# Fitting an antibody Fv to RnfH

An aspartate in a loop of the bacterial protein RnfH sat at the heart of the site, where the starting antibody Fv surrounded its carboxylate with polar side chains. Structures and outcomes here came from computational prediction, and binding was never measured.

Target sequence: MISIIIAYSTPEKQVEIPLTVEESCTLVVAVKRSGILQQFPEINLSQAIVGIHNKRTALDAGLRDGDRIEIYRPLTMDPKQARLLRAKRGKIRRMVRGEAG

Starting Fv: VH: DVQLQESGPSLVKPSQTLSLTCSVTGDSITRGRWSWIRKFPGNRLEYMGFVSDSGYAFYNPSLKSRISITRDTSKNQYYLDLNSVTTEDTATYYCANESFDYWGQGTLVTVSA VL: DIVLTQSPATLSVTPGNSVSLSCRASQSIDHVLHWYQQKSHESPRLLIKYASDRVSGIPSRFSGSGSGTDFTLSINSVETEDFGMYFCQQRYDEPSTFGGGTKLEIK

Numbering runs sequentially along each chain, with HC for the antibody's heavy chain and LC for its light chain. The aspartate, target Asp60, met LC His34, Tyr50 and Arg91. LC Tyr92 lay against the target helix bearing Val28, Val29 and Lys32, while the HC reached target Glu23, Ser24 and Arg64. Each mutant was made from and compared with the reference, the best design so far.

## HC F50Y + S99G, LC H31Y + R91N

HC Phe50 rested on target Ser24, and HC Ser99 had no stable contact. LC His31 touched target Leu59, and LC Arg91 formed a salt bridge with target Asp60. Predicted affinity fell sharply, and no reliable pose emerged. Neutral asparagine could not replace the charge pair, a plausible but unisolated cause.

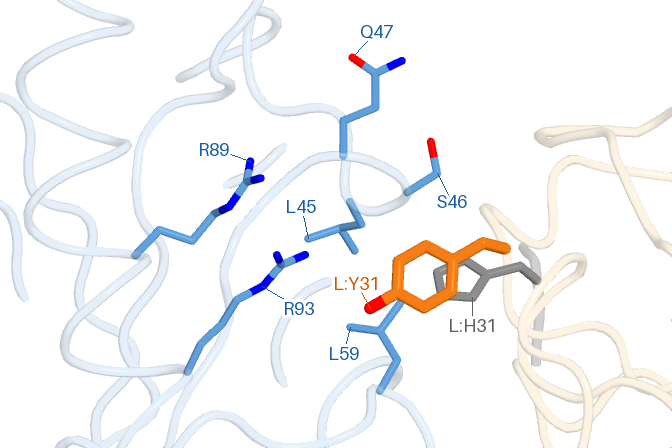
LC H31Y, with the old side chain gray, the new one orange and target residues, including Ser46 and Leu59, blue. The close-ups each come from a single predicted structure, whose polar contacts are dashed; a bond that most other predictions lack is treated as absent in the text.

## HC F50Y + S99Y, LC D30T + V55L

HC Phe50 contacted target Ser24, and LC Asp30 paired with target Lys32. HC Ser99 and LC Val55 had no regular partners. These substitutions were predicted to diminish binding greatly. HC Tyr99 reached target Ala58 and Asp60, but the pose moved, LC Thr30 found no partner, and contacts with target Glu23 and Ser24 weakened or vanished. The added bulk may have displaced the Fv.

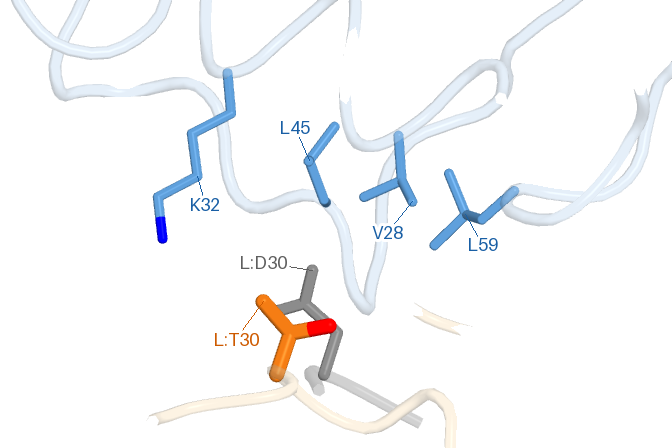
LC D30T near target Val28, Lys32, Leu45 and Leu59.

## HC S54L + E98R + Y102M, LC K49D

HC Ser54 grazed target Glu23, and HC Glu98 grazed target Gly62. HC Tyr102 and the framework residue LC Lys49 made no lasting contact. Predicted affinity was far lower. The mutant had no dependable pose, and the sparse original contacts did not explain why.

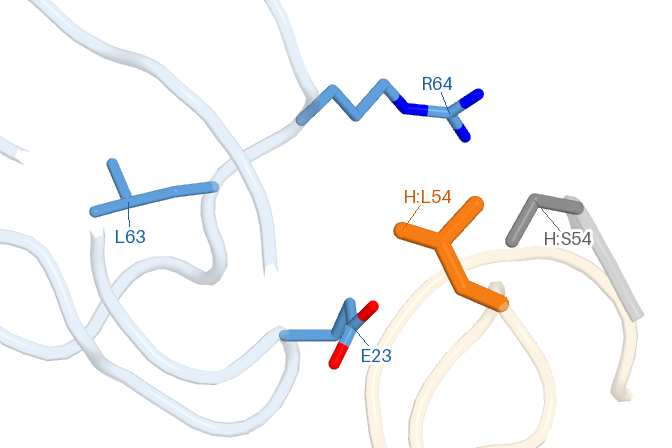
HC S54L beside target Glu23, Leu63 and Arg64.

## LC Y50M

LC Tyr50, in CDR-L2, lay against target Ala58 and Asp60 and hydrogen-bonded to the latter. Predicted affinity rose with methionine, and this mutant became the reference. Met50 gave up the hydrogen bond but touched target Ala58, Leu59 and Asp60. Its flexible, nonpolar side chain probably fitted this stretch better than a rigid ring.

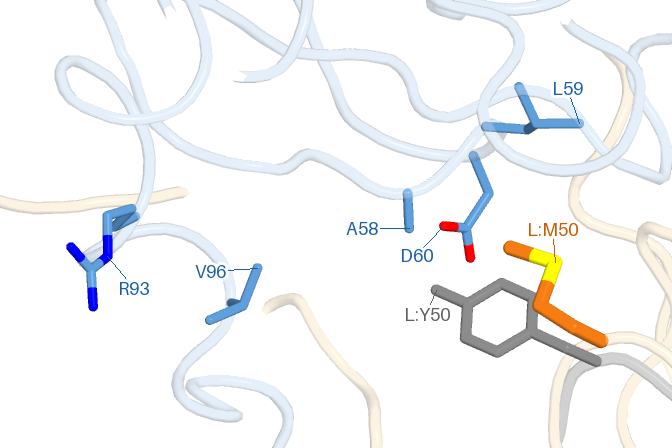
LC Y50M against target Ala58, Leu59 and Asp60.

## HC E98R, LC D93S

HC Glu98, in CDR-H3, only brushed target Gly62, while LC Asp93, in CDR-L3, contacted target Val29. The pair was predicted to boost binding, and both substitutions were carried forward.

HC Arg98 hydrogen-bonded to the backbone of target Asp60. LC Ser93 lightly touched target Thr26 and Val29, and HC Phe50 left target Ser24. A cation near Asp60 and one less carboxylate beside a valine were both plausible gains, though neither was isolated. E98R had also appeared in an earlier losing mutant, so a poor combination need not condemn each member.

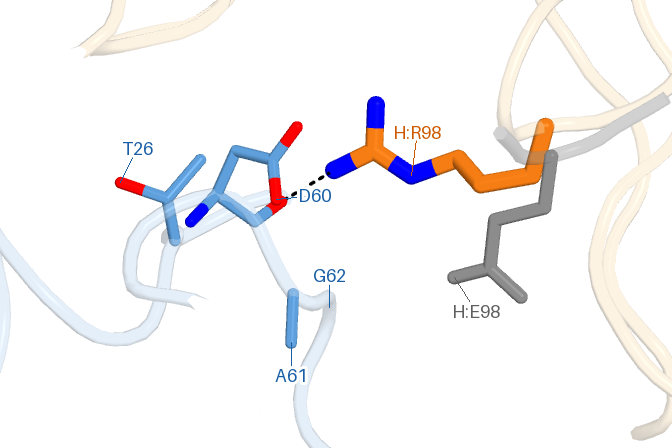
HC E98R near target Asp60, Ala61 and Gly62.

## HC D53E, LC H31N

HC Asp53 formed a salt bridge with target Arg64, and LC His31 now touched target Ser46 and Leu59. Predicted affinity hardly moved, so the reference stayed. Glu53 kept the bridge and added packing against Arg64, while Asn31 retained only Ser46. HC Phe50 and LC Tyr92 regained contact with target Ser24 and Lys32, respectively. Small gains and losses may have cancelled.

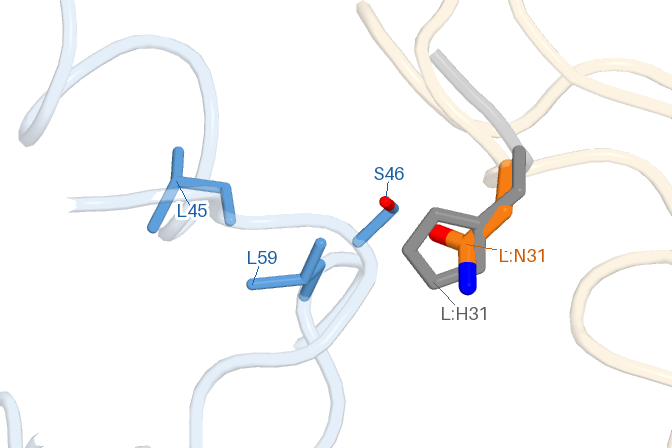
LC H31N near target Leu45, Ser46 and Leu59.

## HC Y56W

HC Tyr56, in CDR-H2, covered target Glu23 and Ser24. Tryptophan was expected neither to help nor to hurt appreciably, and it was not adopted. It covered the same residues, suggesting that either aromatic face served.

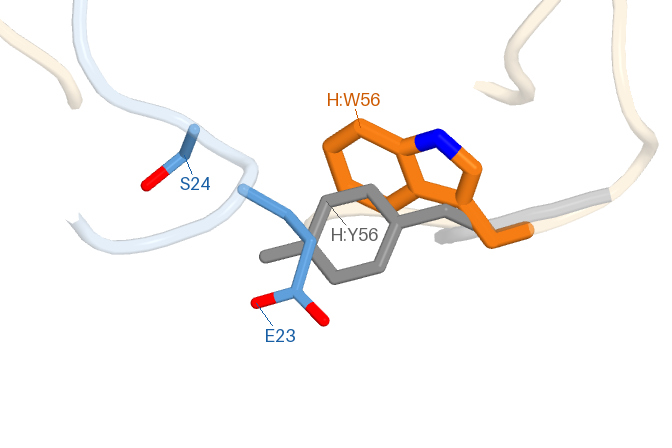
HC Y56W against target Glu23 and Ser24.

## HC Y56A, LC M50R + Y92A + S93H

HC Tyr56 lay on target Glu23 and Ser24, and LC Met50 on target Asp60. LC Tyr92 contacted target Val28 and Val29 and hydrogen-bonded through its backbone to target Thr26. LC Ser93 skimmed Thr26 and Val29. This set was expected to hurt binding badly, and its pose was uncertain. The alanines removed aromatic packing from both chains, which may explain the loss.

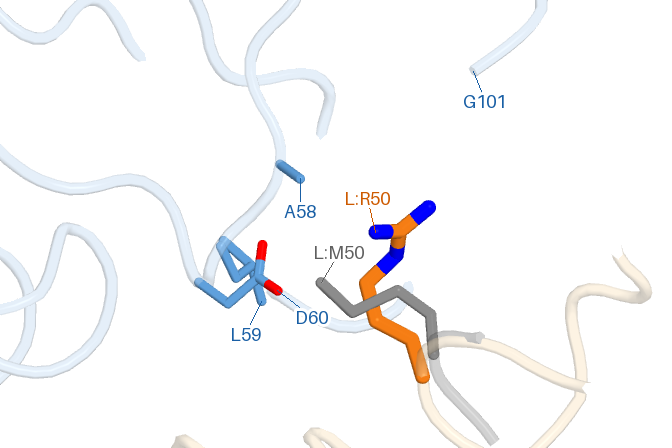
LC M50R, overlaid on the reference pose, near target Ala58, Leu59 and Asp60.

## HC R33S + F58Y, LC H31F + R91Y

HC Arg33 hydrogen-bonded to the backbone of target Glu23 and touched target Gly62, while HC Phe58 met target Ser24. LC His31 contacted target Ser46 and Leu59, and LC Arg91 paired with target Asp60. Predicted affinity dropped steeply. No trustworthy pose remained, perhaps because both arginines and their polar contacts were gone.

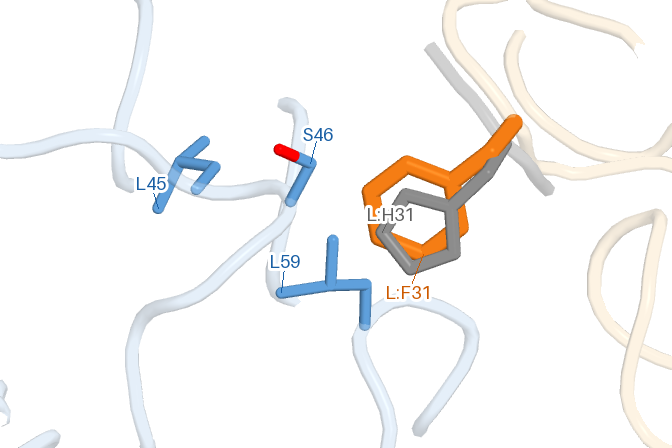
LC H31F, overlaid on the reference pose, near target Leu45, Ser46 and Leu59.

## HC Y56S

Here only HC Tyr56, the ring over target Glu23 and Ser24, was replaced. Serine was predicted to diminish binding severely. It gained a hydrogen bond to Glu23, and HC Asp53 added packing against target Arg64, but the ring's coverage disappeared. An exposed hydrogen bond competes with water and apparently could not replace that broad contact.

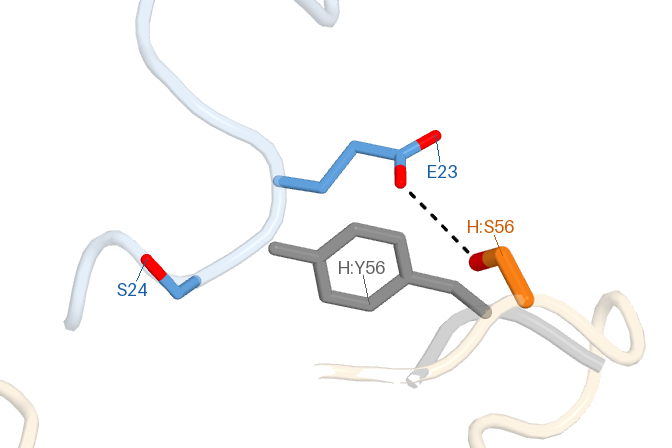
HC Y56S beside target Glu23 and Ser24.

## LC H34K + R91Y

Both original residues held target Asp60, LC His34 by a hydrogen bond and LC Arg91 by a salt bridge. Predicted affinity was much lower, and the Fv could not be placed reliably. Although lysine supplied a positive charge, it probably could not reproduce the geometry of the original pair.

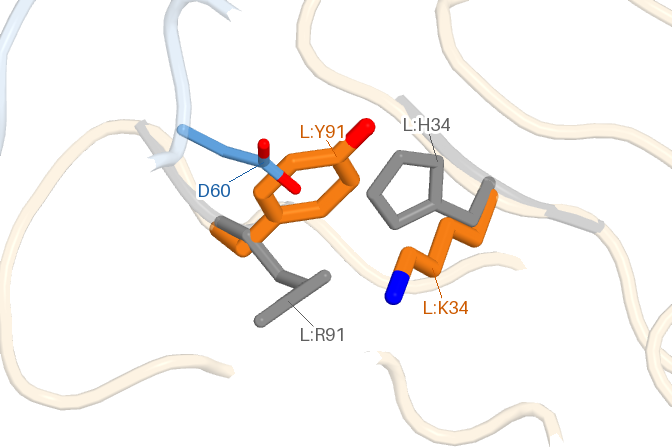
LC R91Y + H34K, overlaid on the reference pose, around target Asp60.

## HC D53E + Y56W

HC Asp53 paired with target Arg64, and HC Tyr56 rested on target Glu23 and Ser24. The substitutions left predicted affinity about level, and the reference was retained. Trp56 preserved the ring's contacts, while Glu53 lay against Arg64 without a salt bridge. Packing may have compensated for the missing bridge.

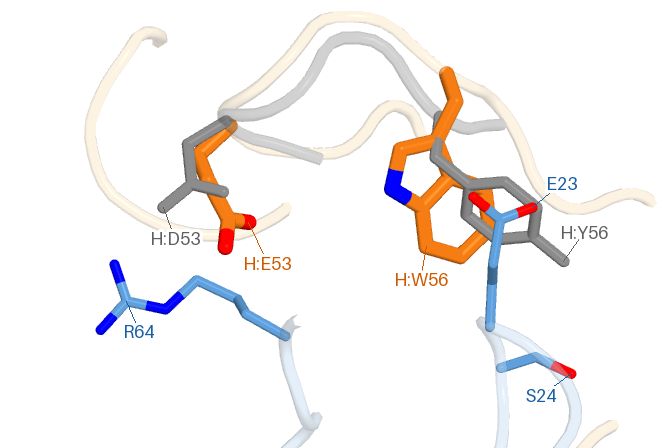
HC Y56W + D53E near target Glu23, Ser24 and Arg64.

## HC Y56L + F58H

These CDR-H2 rings both touched target Ser24, and Tyr56 also touched target Glu23. With leucine and histidine in their places, predicted affinity fell a long way. No clear pose formed. The loop may have needed broad aromatic faces, which a branched side chain and a smaller, polar ring supplied poorly.

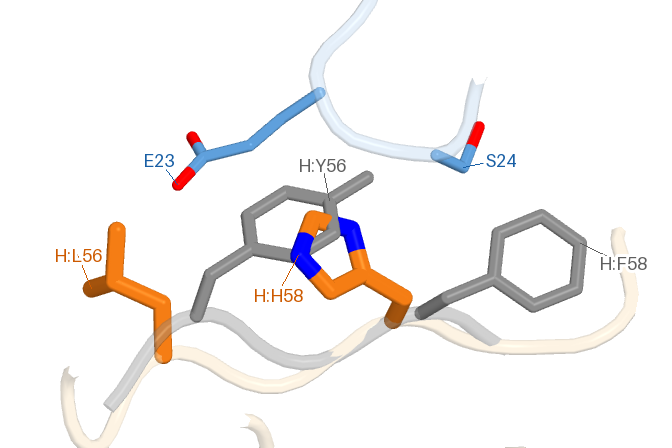
HC F58H + Y56L, overlaid on the reference pose, beside target Glu23 and Ser24.

## LC D30G

LC Asp30, in CDR-L1, formed a salt bridge with Lys32 on the target helix. Glycine was expected to hurt binding considerably, and it gave no settled pose. It left no side chain for contact of any kind and may have loosened the loop, so the loss could not be assigned to charge alone.

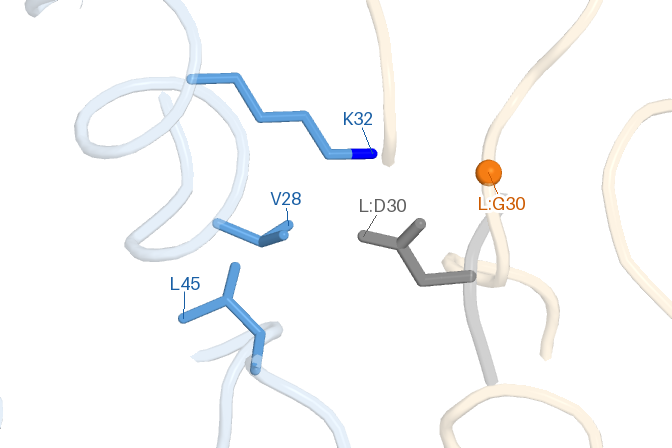
LC D30G near target Val28, Lys32 and Leu45.

## LC H31N + M50Y + S52K + E94M

LC His31 touched target Ser46 and Leu59, LC Met50 met target Asp60, and LC Glu94 met target Ser24. LC Ser52 had no consistent partner. Predicted affinity was substantially lower.

Tyr50 recovered its hydrogen bond to Asp60, but HC Arg98 lost its bond to that residue's backbone. Asn31 only grazed Leu59, Met94 kept Ser24, and Lys52 found no partner. Undoing Y50M probably contributed, although the other substitutions could share the cost.

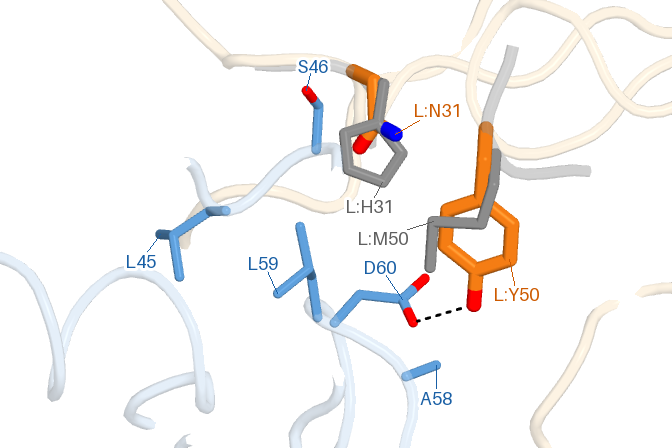
LC M50Y + H31N near target Ser46, Ala58, Leu59 and Asp60.

## HC D53E + Y56W, LC D30L + H31N

HC Asp53 and LC Asp30 formed salt bridges with target Arg64 and Lys32, respectively. HC Tyr56 covered target Glu23 and Ser24, and LC His31 touched target Ser46 and Leu59. Predicted affinity was higher, and this mutant became the reference.

Leu30 exchanged the salt bridge for nonpolar contact with target Leu45. Glu53 lay against Arg64 and paired with it, Trp56 kept the ring's contacts, and Asn31 touched Ser46. LC Met50 lost contact with target Asp60. Because the other substitutions had made little difference earlier, Leu30 was the likeliest contributor, but it was never tested alone.

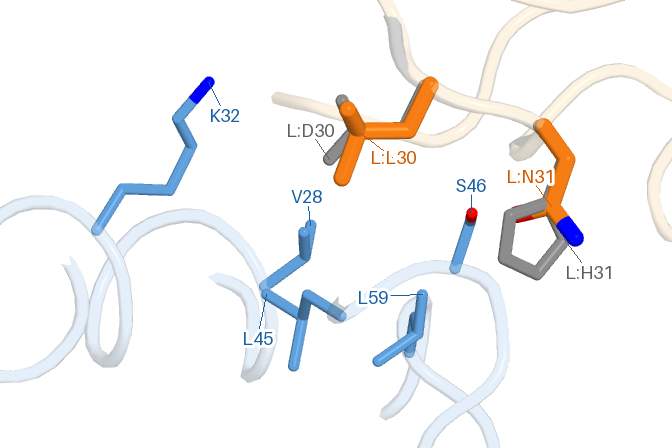
LC D30L + H31N near target Lys32, Leu45, Ser46 and Leu59.

## LC R91F

LC Arg91, in CDR-L3, lay against target Asp60 and formed a salt bridge with it. Phenylalanine was predicted to diminish binding drastically, so the reference stood. No credible pose remained. The ring offered neither charge nor hydrogen-bond donors, probably leaving the carboxylate poorly satisfied. This single substitution supported the suspicion raised by the combinations containing R91N or R91Y.

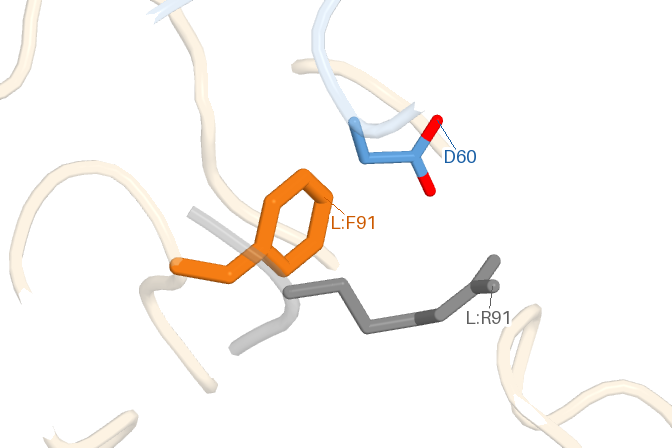
LC R91F beside target Asp60.

## The final design and what RnfH wanted

The best design carried HC D53E + Y56W + E98R and LC D30L + H31N + Y50M + D93S. Its predicted affinity was far higher than that of the starting Fv, and its interface was modelled with confidence.

Final Fv: VH: DVQLQESGPSLVKPSQTLSLTCSVTGDSITRGRWSWIRKFPGNRLEYMGFVSESGWAFYNPSLKSRISITRDTSKNQYYLDLNSVTTEDTATYYCANRSFDYWGQGTLVTVSA VL: DIVLTQSPATLSVTPGNSVSLSCRASQSILNVLHWYQQKSHESPRLLIKMASDRVSGIPSRFSGSGSGTDFTLSINSVETEDFGMYFCQQRYSEPSTFGGGTKLEIK

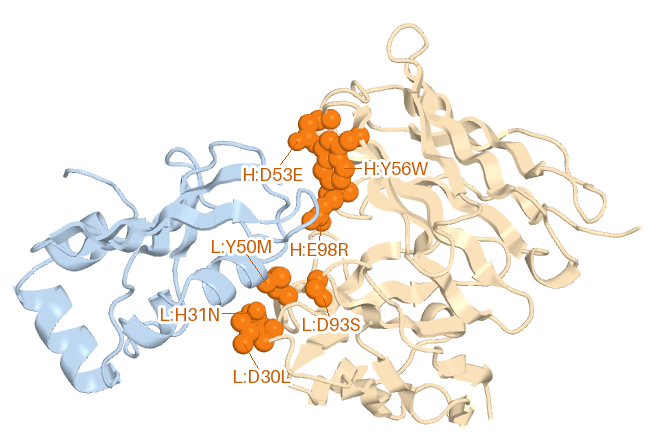
The final complex, with the target pale blue, the binder pale orange and side chains that differ from the start as orange spheres.

The predictions favored surrounding target Asp60 with cations and hydrogen-bond donors: LC Arg91 for the salt bridge, LC His34 for a hydrogen bond and HC Arg98 for the backbone. Nonpolar side chains suited the nearby leucines, with LC Val32 and Met50 on target Leu59 and LC Leu30 on target Leu45. LC Tyr92 covered the helix valines throughout the improvements.

Over target Glu23 and Ser24, the predictions favored a large aromatic at HC 56, either tyrosine or tryptophan, with HC Phe58 alongside. Either acidic residue served at HC 53, opposite target Arg64.

The clearest things to avoid were replacing LC Arg91 with a neutral residue, shrinking HC 56 to a small side chain and placing glycine at LC 30. Polar contacts away from LC Arg91 could sometimes be traded, as at LC 30 and 50, where the favored designs used nonpolar packing instead.